# Reading a nanobody interface on an Enterococcus DUF1540 protein

The surface this nanobody covers combines hydrophobic and aromatic side chains on short strands with neighbouring cysteine-bearing loops. It belongs to a DUF1540 domain-containing protein from Enterococcus. Every structure and binding outcome here comes from computer prediction, with nothing measured.

Target sequence: MAIYYFNKKTDARGNHEVHVISCTHCPEDALFIGVFSTCEEALHKASTTHTSKSFDGCRYCCKDCHNG

Starting nanobody, the first lead: QVQLVESGGGLVQAGGSLRLSCAASGRTSSISVIGWFRQAPGKEREIVGAISWSRGLTYYADSVRGRVTISRDYAQNTVYLQMNSLKPEDTAVYYCAAGDEKDYAGVMSPNDYSYWGQGTQVTVSS

A model of the two together, with the target as the first chain:
Amino acid sequence: MAIYYFNKKTDARGNHEVHVISCTHCPEDALFIGVFSTCEEALHKASTTHTSKSFDGCRYCCKDCHNG
Amino acid sequence: QVQLVESGGGLVQAGGSLRLSCAASGRTSSISVIGWFRQAPGKEREIVGAISWSRGLTYYADSVRGRVTISRDYAQNTVYLQMNSLKPEDTAVYYCAAGDEKDYAGVMSPNDYSYWGQGTQVTVSS
Repeated sequence: MAIYYFNKKTDARGNHEVHVISCTHCPEDALFIGVFSTCEEALHKASTTHTSKSFDGCRYCCKDCHNG
Repeated sequence: QVQLVESGGGLVQAGGSLRLSCAASGRTSSISVIGWFRQAPGKEREIVGAISWSRGLTYYADSVRGRVTISRDYAQNTVYLQMNSLKPEDTAVYYCAAGDEKDYAGVMSPNDYSYWGQGTQVTVSS
């Protein structure tokens, strides 16, 4: 189980990047998503909670969910 | 190598407050996360909360949410656990633990942490 956050700012493609709390690339300006076993669960929760936002996994700590 | 030392434990009346400290030394630049854990008599060690070392993002377990605050003094390499509205069920040995910067697996289990303090006893009387 890991603790997930998303960057309040978007990347160049318009996506909010999702990180675990221990990720050195996680920004201070981040919002809590929840506690999950996989980044797929975290992305799903973030997307259903924030229907107007797009999300992508961090290439380092959420590499299985990174597309962009 | 990272060394962690807890302090600030003691006896307190129900409804009272305590601040625990976790002083880190050694290769503190390798720390990614500090977790606070507690172990009550006859129970498993459980997470109380966590803080990202460099970013200050926090997490609190449901059992303590709203009653505890984790903060850091990065210049002093120290993390604090402020506990308010203490209850007899908060009686436990409290531990701080440090996770390595290369470990993205998880932060909820004691097994996710590489370095541990000796613990400090908190006793809440009714």

Residues are numbered sequentially along each chain, without an antibody numbering scheme. All mutations are in the binder.

## 1. Tyr59Ala and Tyr104Phe

Problem: What do Tyr59Ala in CDR2 and Tyr104Phe in CDR3 do together?

Solution: The design is expected to be a weaker binder, and its placement is uncertain. Originally, Tyr59 lies against target Ile3, Phe32 and Val35, and Tyr104 against target Val20, Ser22, Cys23, Tyr60 and Cys61. One mutation removes a ring and the other a hydroxyl, and their effects cannot be separated.

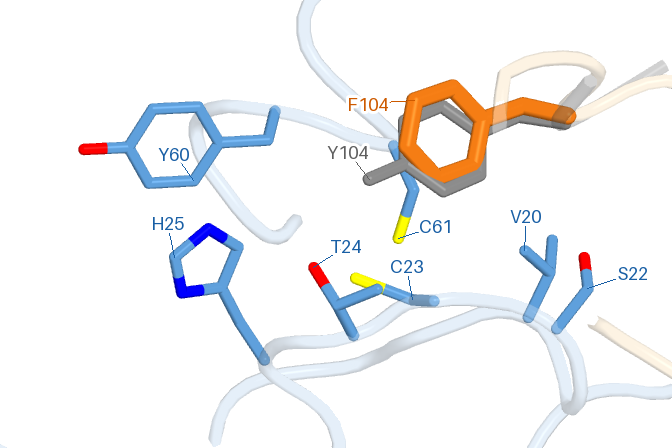
Tyr104Phe near target Val20, Cys23 and Tyr60, with the old side chain gray, the new one orange and target residues blue. Dashes in these pictures mark polar contacts in a single prediction; only those that persist from model to model count as bonds in the text.

## 2. Tyr104His

Problem: How does Tyr104His fare?

Solution: It comes out level in the prediction, so tyrosine stays. Histidine gives up tyrosine's packing but makes a backbone hydrogen bond to target Ser22, while binder Lys102 bonds backbone to backbone with target Cys23. These polar contacts may offset the loss.

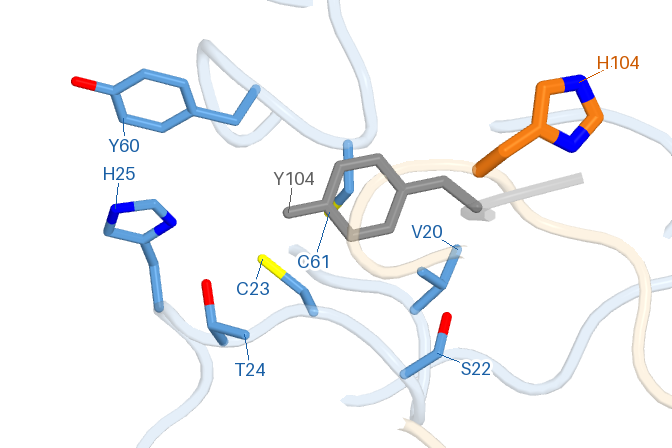
Tyr104His beside target Ser22, Cys23 and Tyr60.

## 3. Leu57Ile

Problem: What does Leu57Ile in CDR2 change?

Solution: It is expected to help, and this design becomes the current lead. The side chain keeps target Tyr5 and Ile21 and trades Ala30 for Cys26 and Glu28. Binder Glu101 also gains a hydrogen bond to target Ser22, though binder Ser32 and Val33 loosen there. Branching nearer the backbone may suit this arrangement.

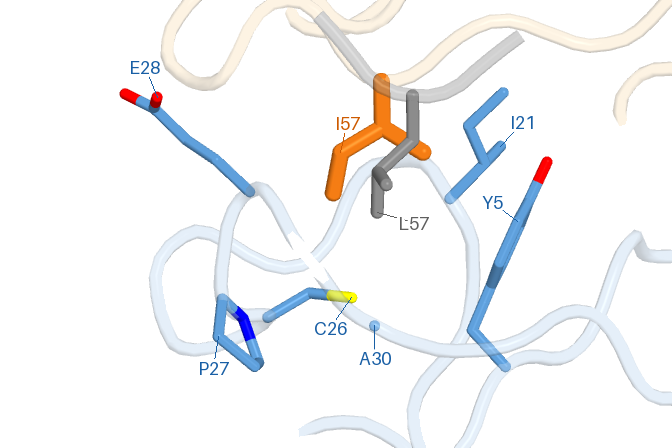
Leu57Ile among target Tyr5, Ile21, Cys26 and Glu28.

## 4. Tyr104Gln

Problem: What is the effect of Tyr104Gln?

Solution: The design falls far behind in the prediction, with no reliable placement. Tyrosine rests on target Val20, Cys23, Tyr60 and Cys61, a largely nonpolar patch that a flexible amide probably covers poorly.

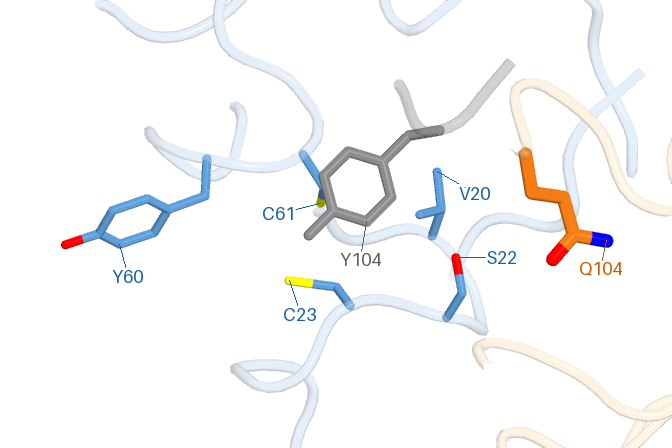
Tyr104Gln laid onto the earlier pose, near target Val20, Tyr60 and Cys61.

## 5. Ser32Ile and Tyr59Leu

Problem: How does Ser32Ile in CDR1 combine with Tyr59Leu?

Solution: The pair is predicted to destabilize the complex greatly, leaving its geometry unresolved. In the current lead, Ser32 only grazes target Ser22, while Tyr59 covers target Ile3, Phe32 and Val35. Added bulk, the missing ring or both could be responsible.

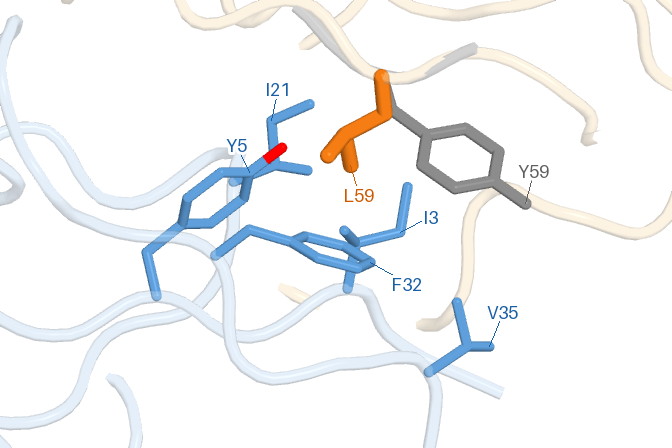
Tyr59Leu laid onto the earlier pose, near target Ile3, Phe32 and Val35.

## 6. Tyr104Val

Problem: Where does Tyr104Val leave the design?

Solution: It is expected to be a much weaker binder. Valine just brushes target Val20 and Ser22, abandoning Cys23, Tyr60 and Cys61, and binder Glu101 loses its hydrogen bond. Though hydrophobic, valine seems too short to span the patch.

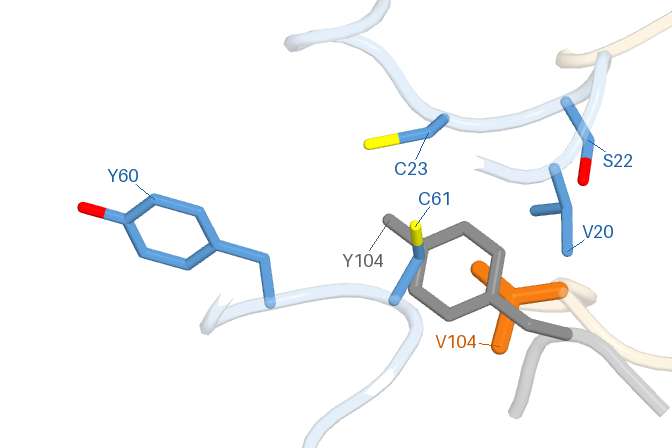
Tyr104Val with target Val20, Ser22 and Tyr60.

## 7. Ser32Tyr

Problem: What follows from Ser32Tyr?

Solution: It is expected to hurt badly. Where serine skimmed target Ser22, tyrosine reaches target Thr24. Binder Tyr104 gains a backbone hydrogen bond to Ser22 but leaves target Val20 and Cys61, and the Glu101 bond disappears. The added bulk may displace more valuable packing.

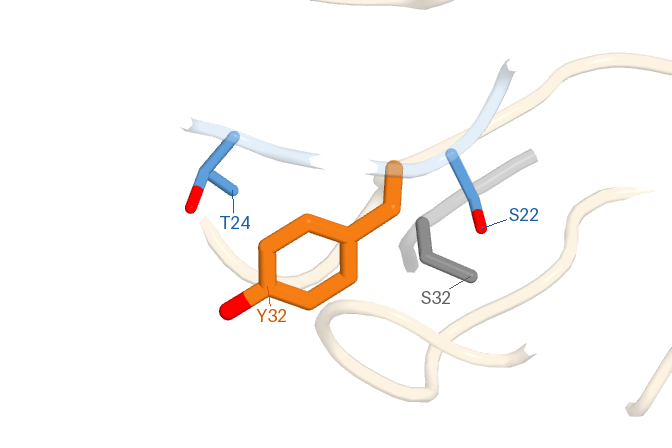
Ser32Tyr beside target Ser22 and Thr24.

## 8. Ser54Leu

Problem: How does the design respond to Ser54Leu in CDR2?

Solution: It comes out behind in the prediction. Leucine, like serine, hardly meets target Thr24, and binder Glu101 loses its bond to target Ser22. The larger nonpolar group apparently finds nothing to bury against.

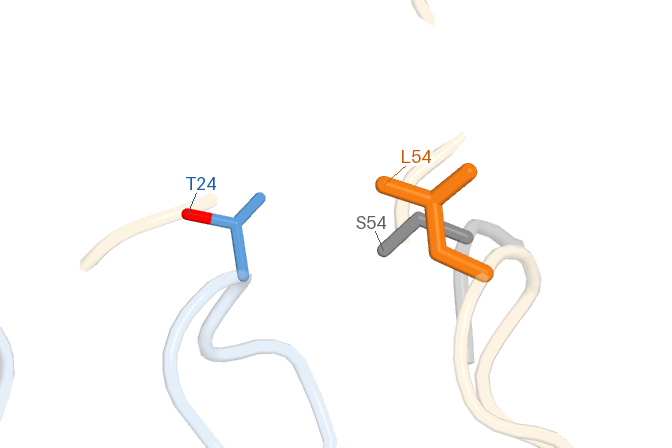
Ser54Leu near target Thr24.

## 9. Ser54Asn

Problem: And Ser54Asn, at the same position?

Solution: This is predicted to destabilize the complex. Contact with target Thr24 stays marginal. Binder Val33 regains target Ser22, but binder Ile57 leaves target Ile21 and Glu28, and the Glu101 bond goes. With both polar and nonpolar replacements behind, serine's small size may be what matters.

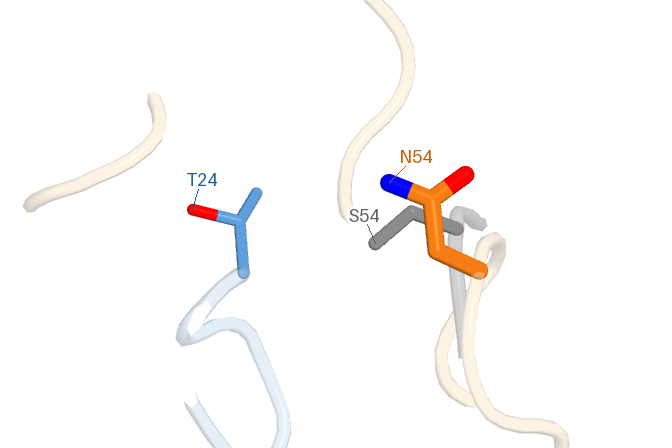
Ser54Asn near target Thr24.

## 10. Tyr59His

Problem: What does Tyr59His do?

Solution: A much weaker binder is expected. Histidine still meets target Ile3 and Phe32 but misses Val35. Binder Ile57 also slips off target Ile21, and the Glu101 bond is lost. This hydrophobic strand surface probably needs the larger, less polar ring.

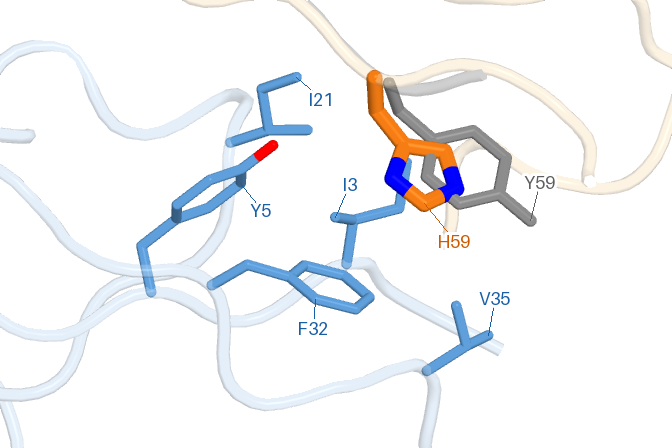
Tyr59His against target Ile3, Phe32 and Val35.

## 11. Tyr104Trp

Problem: What comes of Tyr104Trp?

Solution: It is expected to hurt severely, and no dependable pose emerges. The double ring may not fit where tyrosine meets target Val20, Cys23, Tyr60 and Cys61. Since histidine is tolerated while glutamine and valine are not, the site seems to prefer a single flat ring.

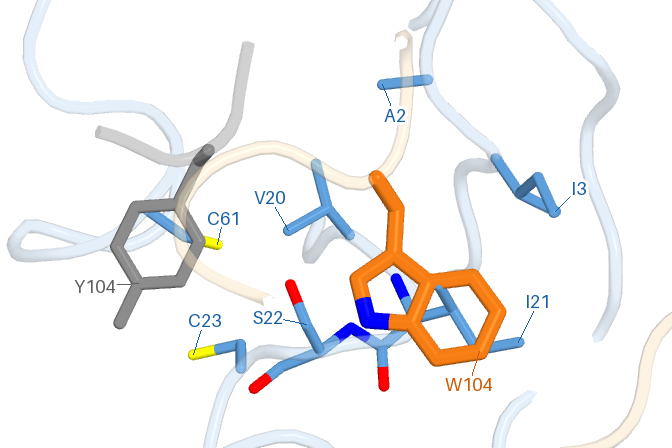
Tyr104Trp laid onto the earlier pose, near target Val20, Ile21 and Cys61.

## 12. Val107Gly

Problem: How does Val107Gly in CDR3 turn out?

Solution: It comes out ahead in the prediction and becomes the current lead. Valine packs against target Ile3 and Ile21 and has a backbone hydrogen bond with Met1, whereas glycine only skims the isoleucines. Binder Ser32 and Val33 now settle on target Ser22, and Val33 replaces binder Ser52 and Ile57 on Ile21. Glycine's compactness and flexibility may allow this reseating. The Glu101 bond vanishes here too, so it appears dispensable.

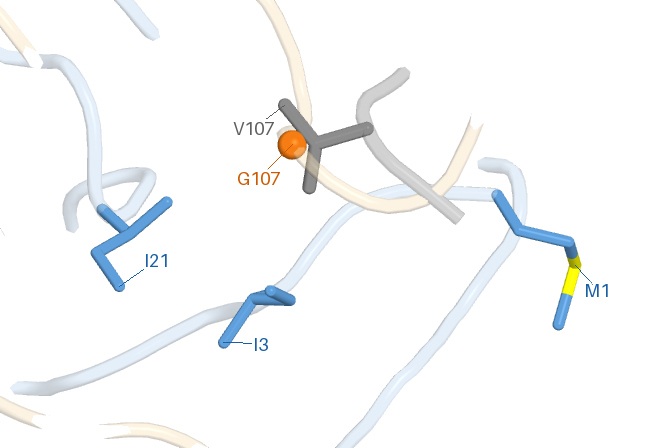
Val107Gly beside target Met1, Ile3 and Ile21.

## 13. Ile57Arg

Problem: What difference does Ile57Arg make?

Solution: It is expected neither to help nor to hurt, and isoleucine stays. Arginine keeps target Tyr5 and Cys26 and adds Ala30, while binder Ser52 regains target Ile21. Arginine's long carbon stem can probably stand in for an aliphatic side chain.

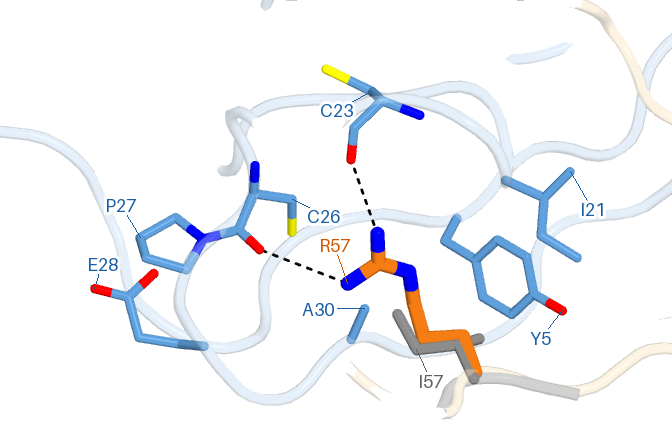
Ile57Arg among target Tyr5, Cys26 and Ala30.

## 14. Arg55Val

Problem: What happens with Arg55Val in CDR2?

Solution: It is predicted to stabilize the complex and joins the current lead. Arginine hydrogen-bonds to the backbone of target Cys26 and lies along Pro27 and Glu28. Valine instead nestles against target Tyr5, Cys26 and Ala30, and binder Ile57 extends to target Leu31 and Phe32. Compact nonpolar packing seems worth more than the lost bond.

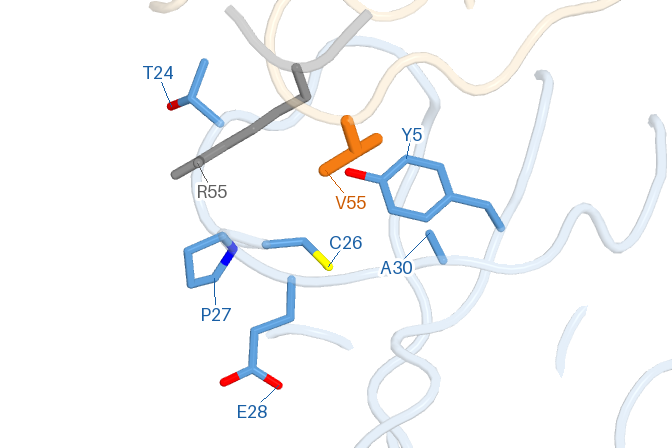
Arg55Val with target Tyr5, Cys26, Pro27 and Ala30.

## 15. Ile51Thr

Problem: How does Ile51Thr in CDR2 compare?

Solution: The prediction is essentially unchanged, and the mutation is not kept. Both side chains have only glancing contact with target Ile21, so their polarity probably matters little to the interface.

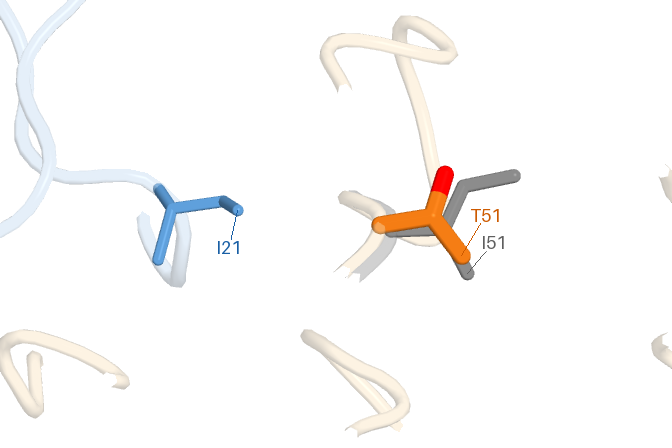
Ile51Thr near target Ile21.

## 16. Lys102Asn

Problem: What results from Lys102Asn in CDR3?

Solution: The design is expected to bind about as well as the current lead, which stays in place. Neither residue holds a consistent contact with the target, which may be why removing the charge has little effect.

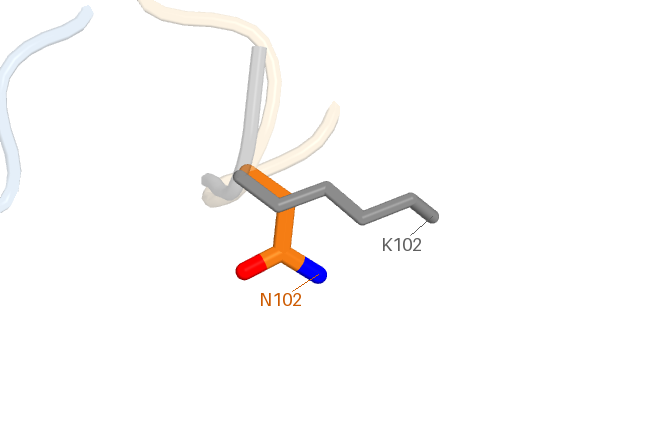
Lys102Asn, with no target residue close enough to draw.

## 17. Ile57Leu and Lys102Asn

Problem: What do Ile57Leu and Lys102Asn do as a pair?

Solution: The design is expected to be a stronger binder, and both mutations are kept. Leucine retains target Tyr5 and Ala30 but releases Leu31 and Phe32. Binder Thr58 recovers its backbone hydrogen bond to Tyr5, and binder Val55 shifts from Tyr5 and Cys26 to target Pro27. Asn102 still has no lasting contact and is neutral alone, so leucine is the likelier cause. This reverses design 3, suggesting that the preference at 57 depends on the other mutations present.

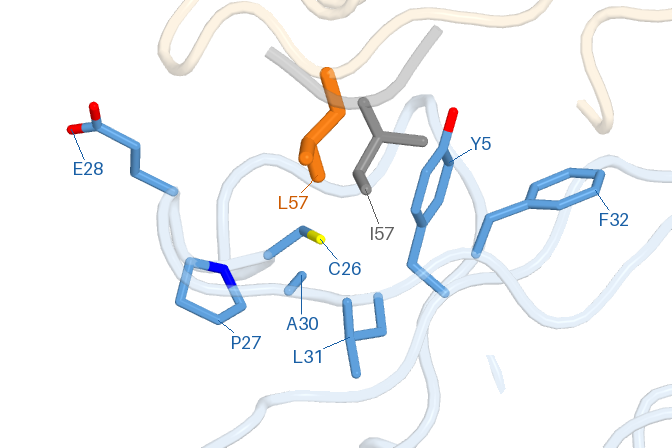
Ile57Leu among target Tyr5, Ala30, Leu31 and Phe32.

## What this target wants from a binder

Design 17 is the best overall, with a confidently modelled interface, and comes out far ahead of the start in the prediction. It differs from the start by Arg55Val, Lys102Asn and Val107Gly.

Final sequence: QVQLVESGGGLVQAGGSLRLSCAASGRTSSISVIGWFRQAPGKEREIVGAISWSVGLTYYADSVRGRVTISRDYAQNTVYLQMNSLKPEDTAVYYCAAGDENDYAGGMSPNDYSYWGQGTQVTVSS

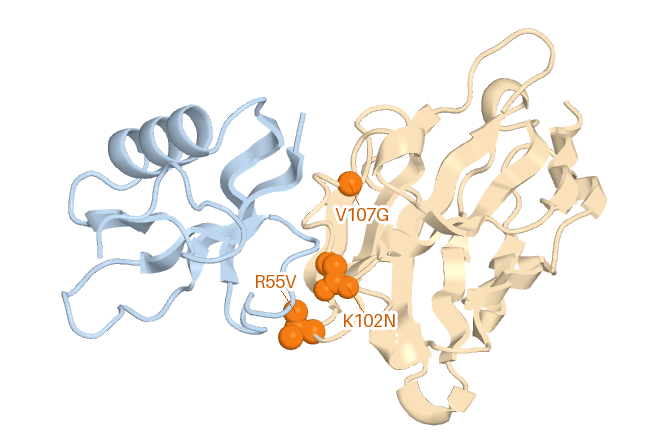
The final complex, with the target pale blue, the binder pale orange and side chains that differ from the start as orange spheres.

The predictions favor two tyrosine anchors: binder Tyr59 on target Ile3, Phe32 and Val35, and binder Tyr104 on target Cys23, Tyr60 and Cys61. Binder Met108 adds nonpolar cover over target Met1, Ile3 and Val35, though it is never varied.

In CDR2, they favor compact Val55 against target Pro27 and Glu28, with Leu57 on target Tyr5 and Ala30. In CDR3, they favor glycine at 107. The final model also has backbone hydrogen bonds from binder Thr58, Ala105 and Gly106 to target Tyr5, Ser22 and Ile3, respectively, while binder Val33 covers target Ile21 and Ser22.

Binder positions 51 and 102 tolerate the substitutions tried. The predictions argue against enlarging Ser32 or Ser54, shrinking Tyr59, or giving position 104 a ringless side chain or a double ring.